Mutating a nanobody against hydroxymethylglutaryl-CoA reductase

The starting design is a 121-residue nanobody that rests all three CDR loops and part of its framework against hydroxymethylglutaryl-CoA reductase from Chloroflexota, or possibly one domain of it. All structures and binding outcomes here are computed predictions, not laboratory measurements.

Target: MITVPPFLLKRLYVKGSLRNNEQGFQFQLKNTLGSGYGNELLPLTLDGKELPKENSYFISDGEEIPFTAVSKERPFTLGMNKTLTVLFKGMTLSEGPHKIGMSFIAEGLGKLSFEVTDLVSSD

Starting binder: EVQLLESGGGLVQPGGSLRLSCAASGFTISKYLMSWVRQAPGKGPEWVSGIAAQSGDTYYADSVKGRFTISRDNSKNTLYLQMNSLRAEDTAVYYCAKIGLFDYDPGSGYRGQGTLVTVSS

A model of the two together, with the target as the first chain:
């Protein structure tokens, strides 16, 4: 069975990127690992709790794309060395550490996931 | 067509060395996270080592760190695993794996047939 350990996947997360904005909160991913596409994004988790998928977006080429629109025809992609913003609308975070979990389905690999703890700045 | 062909396995005494090779075709290895995964008899798969696309940054499981070295030759589209100071617990079938979030062949796990490494006195 082919798999990628979570400790390696969490290197996609840009440490220090967790912050509130006028819509909710956001963080960034940067692809330092290799090419690939995700055919399905699963709900984010925050401090162990699932967040509504319909409130989750990523920004690709300047366009907000909901997690629910990810499919084989419109995959989640992150080009090598590119940075991508993930946005959750409708909730801001208290200052301090939060655990963010991200999971997705990659054809041929199945479910891939990672968790990171990052600090939320008030800025 | 994606293909991965592992070679270099064999029987070796504890403390010995082997170098595994993986010839890849149908894709460019430098564009993907390439990995070695092993499976000992009666056990689940264990991720051993990986090399990141482009940068070539290397990563290792704690069980092999300091003893194994992953590398690639992009001009030959070939991945390698240098295994030194081998131990009995390294006995396994070793698979070369292309790690991507997507591939164009439904249901394919992109790994070869594997090469057997047996460490035994």
């Amino acid at each position: 069975m082919i798999t990628v350990p979570p400790f390696l996947l969490k290197r996609l997360y840009v440490k220090g990127s967790l912050r509130n904005n006028e819509q909710g909160f956001q963080f960034q991913l940067k692809n330092t690992l290799g090419s690939g596409y995700g055919n399905e994004l699963l709900p984010l988790t925050l401090d162990g709790k699932e967040l509504p998928k319909e409130n989750s977006y990523f920004i690709s080429d300047g366009e907000e794309i909901p997690f629910t629109a990810v499919s084989k025809e419109r995959p989640f992609t992150l080009g090598m060395n590119k940075t991508l913003t993930v946005l959750f609308k409708g909730m801001t975070l208290s200052e301090g550490p939060h655990k963010i979990g991200m999971s997705f389905i990659a054809e041929g690999l199945g479910k891939l996931s990672f968790e990171v703890t990052d600090l939320v700045s008030s800025d | 067509e994606v293909q991965l062909l592992e070679s270099g396995g064999g029987l070796v005494q504890p403390g010995g060395s082997l170098r595994l090779s993986c010839a890849a075709s149908g894709f460019t290895i430098s564009k993907y996270l390439m990995s070695w995964v092993r499976q000992a008899p009666g056990k689940g798969p264990e991720w051993v080592s990986g090399i990141a696309a482009q940068s070539g940054d290397t990563y290792y499981a704690d069980s092999v760190k300091g003893r194994f070295t992953i590398s690639r030759d992009n001009s030959k589209n070939t991945l390698y695993l240098q295994m030194n100071s081998l131990r009995a617990e390294d006995t396994a079938v070793y698979y070369c794996a292309k790690i991507g979030l997507f591939d164009y062949d439904p249901g394919s796990g992109y790994r070869g047939q594997g090469t057997l490494v047996t460490v035994s006195s």

With each chain numbered sequentially, the binder's Trp47 lies against the target's Pro5, Phe7 and Leu8, and its Tyr59 against Leu8 and Arg11. Binder Lys31, Ala53 and Phe102 form backbone hydrogen bonds with target Ser35, Leu33 and Tyr37, respectively. Each mutant is made from, and compared with, the best design so far, called the template.

In CDR2, Gln54 rests on target Met80 and hydrogen-bonds to Asn81, while Leu101 in CDR3 grazes the target around Ser35 and Phe104. Would Q54G with L101K tighten or loosen the predicted grip? Loosen it. The mutant cannot be placed reliably on the target, so no contacts show which mutation is responsible.

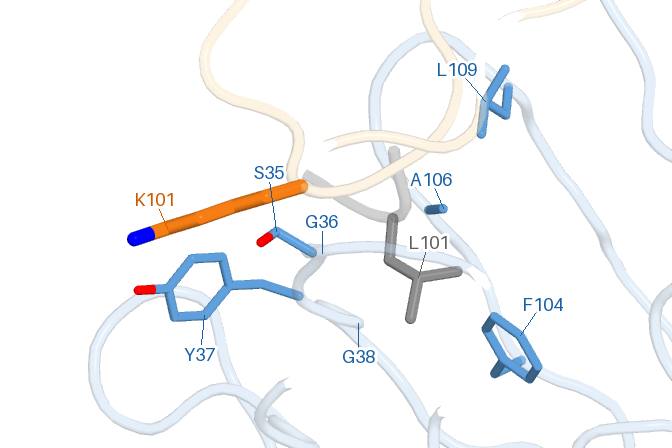
L101K, with the mutant laid onto the template's pose, shows the old side chain in gray, the new in orange, and target residues including Ser35, Tyr37 and Phe104 in blue. Only one of the repeated predictions is pictured each time, with dashes for its possible hydrogen bonds; the description keeps to bonds found in a majority of the models.

Asp103 in CDR3 only brushes target Glu107. Is D103N deleterious to predicted binding? No, it is about neutral, and the template stays. Asn103 makes a backbone hydrogen bond with target Tyr37, but gaining that bond and shedding a negative charge apparently bring little net benefit.

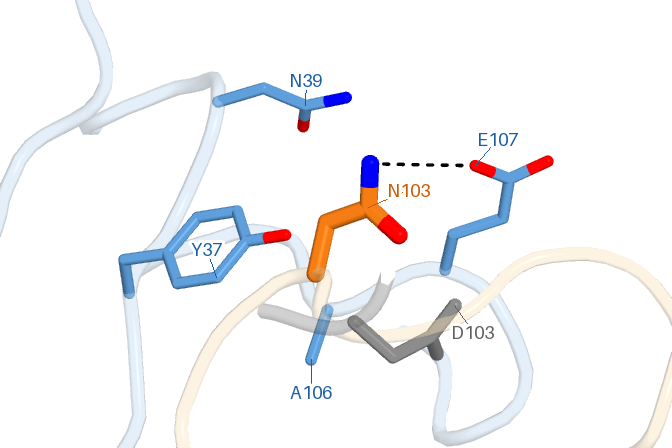
D103N near target Tyr37, Asn39 and Glu107, with the old binder laid onto the new pose.

Ile29 in CDR1 has no lasting contact with the target. Should we expect the I29V mutant to bind worse than the template? No, about the same, and it is not kept. Val29 also stays off the target, probably why losing a methyl group matters little.

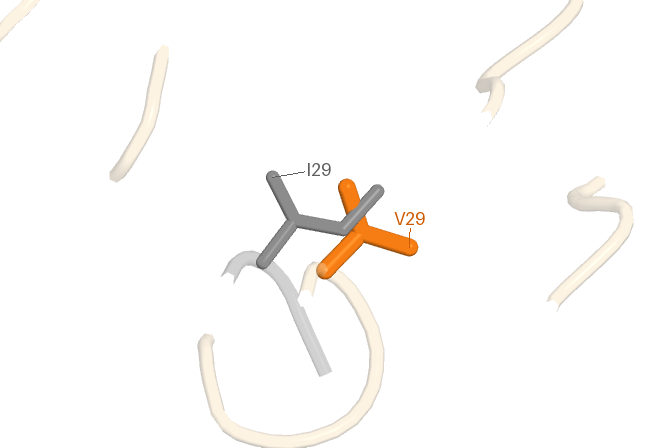
I29V, with no target residue near enough to draw.

In CDR3, Asp103 skims target Glu107 and Gly109 skims target Ile2. Would D103G with G109N tighten or loosen the modelled grip? Tighten it, and this mutant becomes the template. Asn109 settles against target Leu109, while Gly103 makes only faint contacts. Binder Gln39, Tyr59 and Phe102 gain packing on target Met1, Leu33 and Leu78, respectively, though Phe102 loses its backbone bond to Tyr37. Glycine's flexibility may let the loop reseat, but neither mutation can be credited alone.

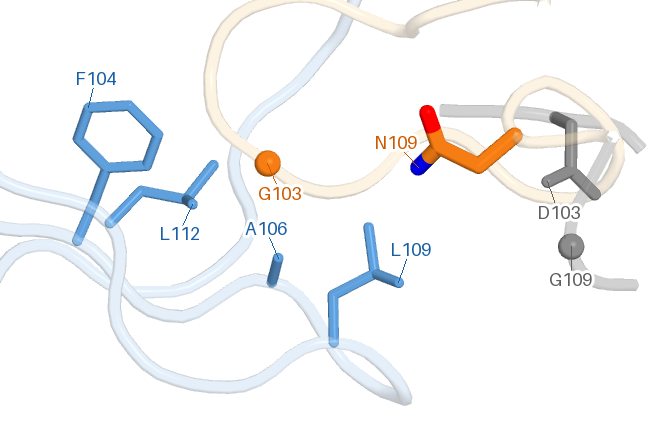
D103G and G109N near target Phe104, Ala106, Leu109 and Leu112, with the old binder laid onto the new pose.

Binder Gln54 still meets target Met80 and Asn81, and Asn109 now leans on target Leu109. Is Q54M with N109L deleterious to predicted binding? Yes. Met54 keeps the Met80 contact but loses the hydrogen bond to Asn81. The new leucine reaches target Ile2 as well as Leu109, while binder Gln39 and Arg111 leave target Met1. The added hydrophobic contact may not repay these losses.

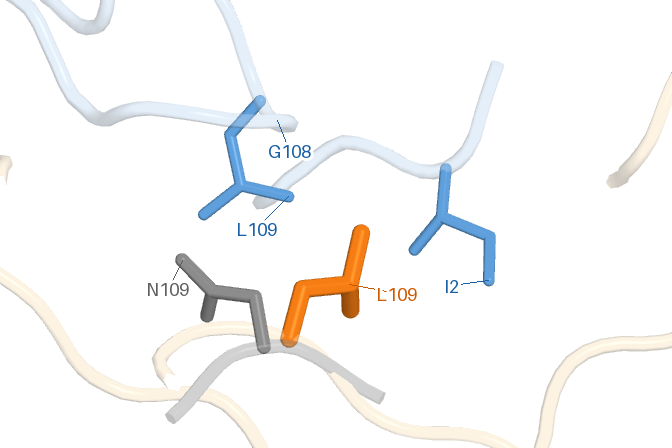
N109L beside target Ile2, Gly108 and Leu109.

Binder Gly103 grazes the target around Tyr37, Asn109 rests on target Leu109, and Tyr110 brushes target Ile2. Should we expect the mutant with G103F, N109M and Y110L to bind worse? Yes, worse than the template. Phe103 lies against target Tyr37, Leu41, Phe76 and their neighbours, Met109 spans target Ile2, Gly108 and Leu109, and Leu110 has no stable partner. Binder Gln39 and Ala97 lose packing, but with so much gained, the contacts do not readily explain the result.

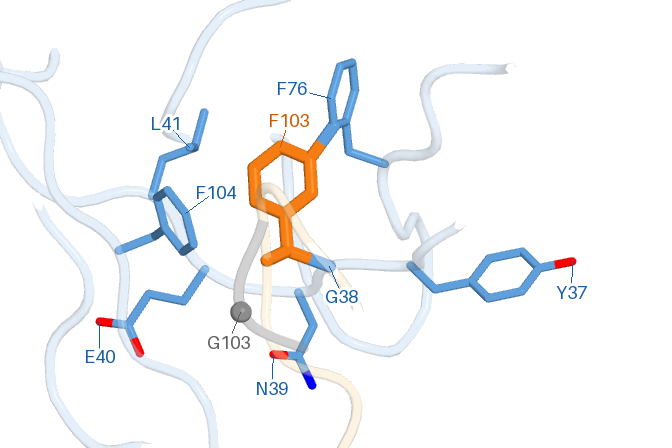
G103F among target Tyr37, Gly38, Glu40, Leu41 and Phe76, with the old binder laid onto the new pose.

Neither Ile29 in CDR1 nor Pro106 and Ser108 in CDR3 touch the target consistently. Would I29V, P106K and S108G together tighten or loosen the predicted grip? Tighten it greatly, and all three enter the template. Lys106 and Gly108 merely skim target Tyr37 and Glu107, respectively, but binder Tyr104 now packs against Tyr37 as Asp105 leaves it. Binder Asn109 also lets go of target Leu109. Since I29V alone is neutral in the starting design, a reshaping of CDR3 by the other two is the likelier cause.

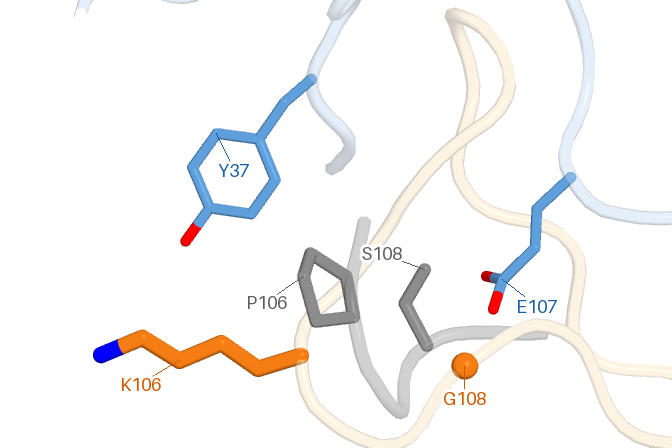
P106K and S108G with target Tyr37 and Glu107.

Phe102 in CDR3 nestles among target Gly36, Tyr37, Phe76, Leu78 and Phe104, whereas binder Tyr110 has no regular contact. Is F102R with Y110P deleterious to predicted binding? Yes, severely. Arg102 retains only Tyr37, Pro110 stays off the target, and binder Tyr104 loses its backbone bond to Tyr37. A charged side chain probably suits this hydrophobic patch poorly, although proline may also distort the loop.

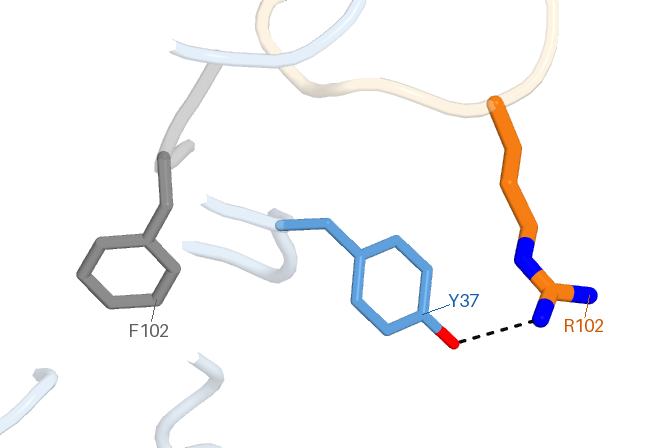
F102R beside target Tyr37, with the old binder laid onto the new pose.

Binder Phe102 occupies that same patch, Gln54 meets target Met80 and Asn81, and Gly103 now shares a backbone hydrogen bond with target Glu107. Should we expect Q54Y, F102I and G103V together to make binding worse? Yes, far worse. Tyr54 and Val103 touch Met80 and Glu107, respectively, without the old hydrogen bonds. Ile102 runs along target Gly36 to Gly38 and bonds to the Tyr37 backbone, but misses Phe76, Leu78 and Phe104. Being hydrophobic may not suffice without the ring's reach, though the other mutations could share the blame.

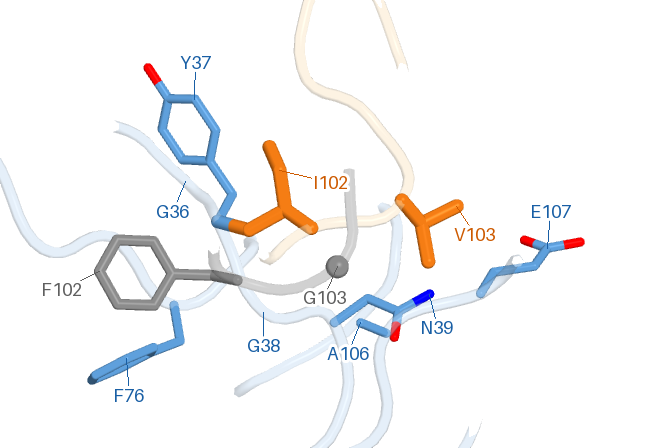
F102I and G103V near target Gly36, Tyr37, Phe76 and Glu107, with the old binder laid onto the new pose.

Ile99 in CDR3 presses against target Ile2 and Thr3. Would I99N tighten or loosen the computed grip? Loosen it sharply. Asn99 touches target Val4 instead. This lone mutation suggests that the target's largely nonpolar N-terminus needs a nonpolar partner, since an amide is costly to bury without hydrogen bonds.

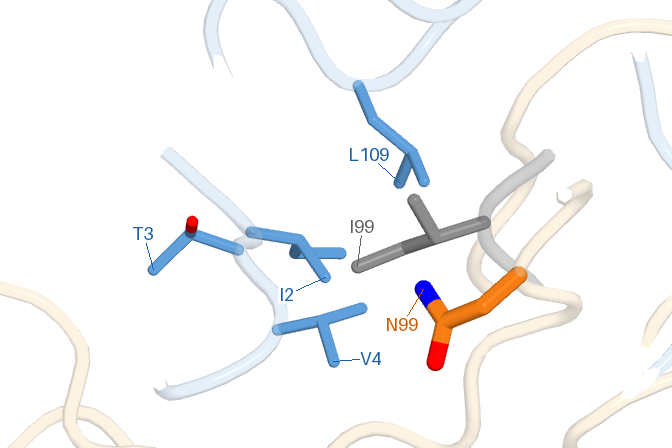
I99N with target Ile2, Thr3, Val4 and Leu109.

Tyr59 in CDR2 covers target Leu8, Arg11 and Leu33 and hydrogen-bonds to Arg11. In CDR3, Tyr104 meets target Tyr37, Asn39 and Glu107, while Tyr110 has no firm contact. Are Y59L, Y104R and Y110T together deleterious to predicted binding? Yes, strongly. Leu59 gives up the hydrogen bond and target Leu33, and Thr110 only grazes target Ile2. Arg104 still bonds to Tyr37 but stops packing against it, and comes close to target Lys72. Charge repulsion and lost aromatic packing are both plausible causes.

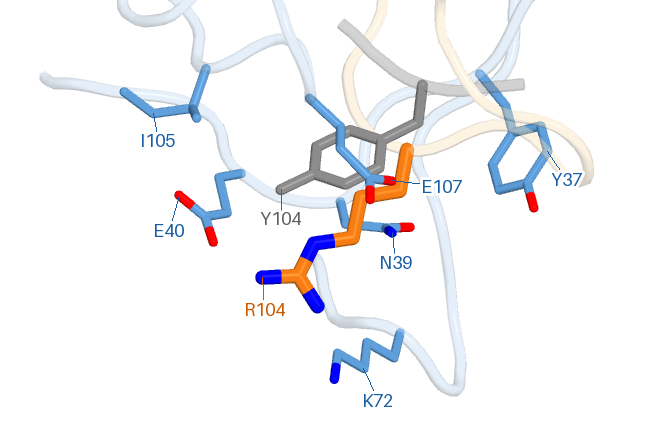
Y104R near target Tyr37, Asn39, Lys72 and Glu107.

Tyr32 in CDR1 leans on target Ser35. Should we expect the Y32Q mutant to bind worse than the template? No, it is predicted to bind better, and it becomes the template. Gln32 hydrogen-bonds to Ser35, as does binder Asp105, while Lys31 gives up a bond there. A flexible amide seems to suit this small polar residue better than a bulky ring does.

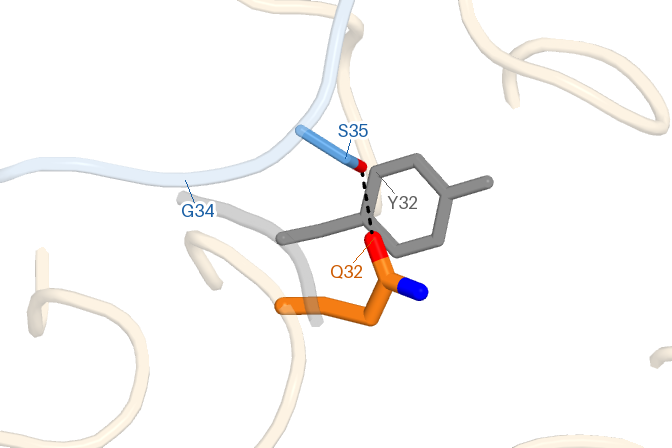
Y32Q beside target Gly34 and Ser35.

Binder Gln54 keeps its hold on target Met80 and Asn81, and Gly103 makes only glancing contacts. Binder Tyr104 lies against target Tyr37, Asn39 and Ala106, bonding to the backbones of Tyr37 and Glu107. Would Q54Y, G103S and Y104K tighten or loosen the predicted grip? Loosen it greatly. The binder shifts, Tyr54 and Ser103 hardly reach the target, and Lys104 keeps only its packing on Tyr37. Lost hydrogen bonds, including that of Gln32, probably contribute, but the mutations' effects cannot be separated.

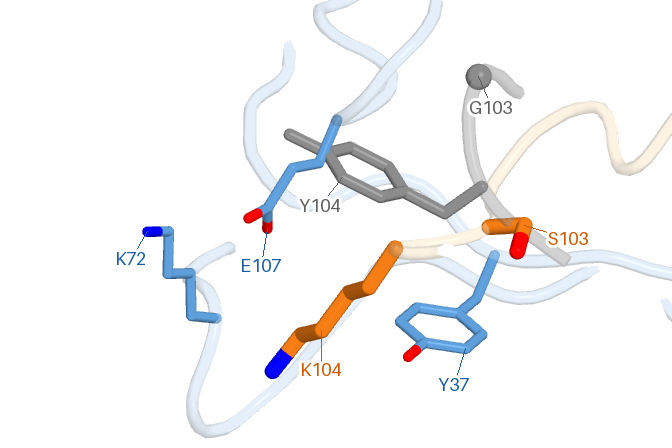
Y104K and G103S near target Tyr37, Lys72 and Glu107, with the old binder laid onto the new pose.

Ala53 in CDR2 touches target Met80 and shares a backbone hydrogen bond with target Leu33. Is A53M deleterious to predicted binding? Yes, very much so. Met53 keeps both contacts and adds packing along target Leu33 to Ser35, yet binder Gln32 loses its bond to Ser35 and Leu101 leaves target Leu12. The longer side chain may crowd this target loop and disturb better interactions.

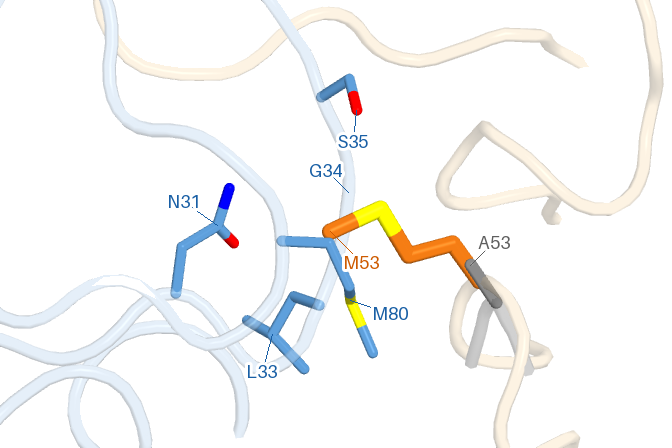
A53M with target Leu33, Gly34, Ser35 and Met80.

Binder Val29 sits off the interface, Gln54 engages target Met80 and Asn81, and Gly103 lightly touches the target around Tyr37 and Ala106. Should we expect the mutant with V29L, Q54G and G103D to bind worse? Yes, far worse than the template. Asp103 gains a backbone bond with Tyr37, but neither Leu29 nor Gly54 holds the target. The binder moves, and its Val37 and Pro45 leave target Ile2. Losing the Gln54 side chain, the flexibility of Gly103, or both may be responsible.

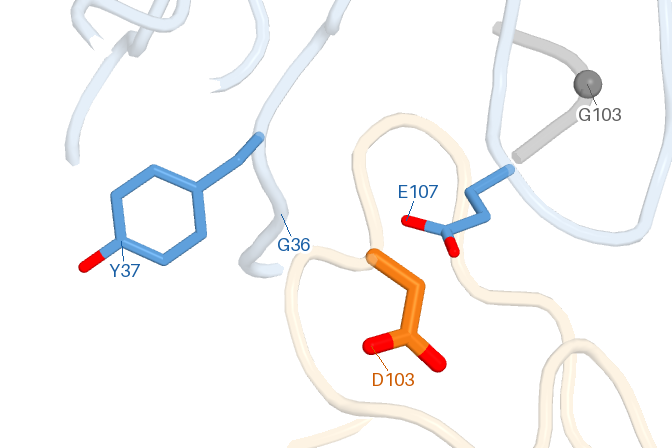
G103D near target Gly36, Tyr37 and Glu107, with the old binder laid onto the new pose.

The best design overall carries I29V, Y32Q, D103G, P106K, S108G and G109N. It is predicted to bind far better than the start, with a confidently modelled interface.

Final binder: EVQLLESGGGLVQPGGSLRLSCAASGFTVSKQLMSWVRQAPGKGPEWVSGIAAQSGDTYYADSVKGRFTISRDNSKNTLYLQMNSLRAEDTAVYYCAKIGLFGYDKGGNYRGQGTLVTVSS

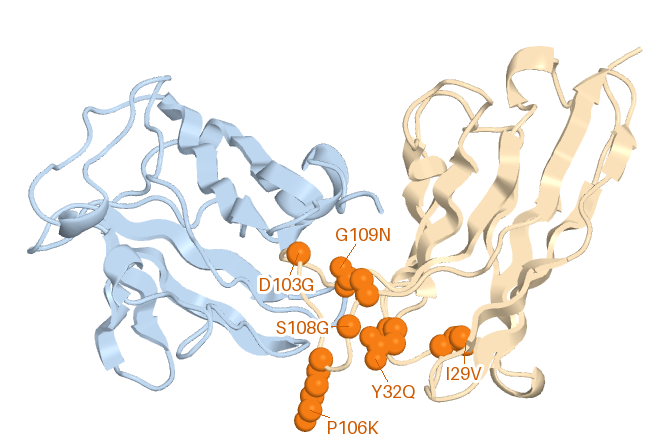
The whole final complex, with the target pale blue, the binder pale orange and side chains that differ from the start as orange spheres.

Against this target, the predictions favor a binder that covers the nonpolar patches and hydrogen-bonds along the target loop from Leu33 to Tyr37. Single mutations give the clearest advice for the binder: hydrophobic Ile99 by the target's N-terminus, small Ala53 beside the loop, and polar Gln32 facing Ser35.

Combined mutations suggest, less firmly, keeping aromatic rings at binder positions 59, 102 and 104, a glutamine at 54 to reach target Asn81, and glycines at 103 and 108 for flexibility in CDR3. Binder Trp47 and Leu101 add nonpolar cover for the target helix around Leu8 and Leu12.

The predictions argue against bulk at binder position 53, a polar side chain at 99 and, more tentatively, positive charge at 102 or 104. They also caution against judging a mutation by its own contacts, since a side chain can gain packing while the interface as a whole suffers.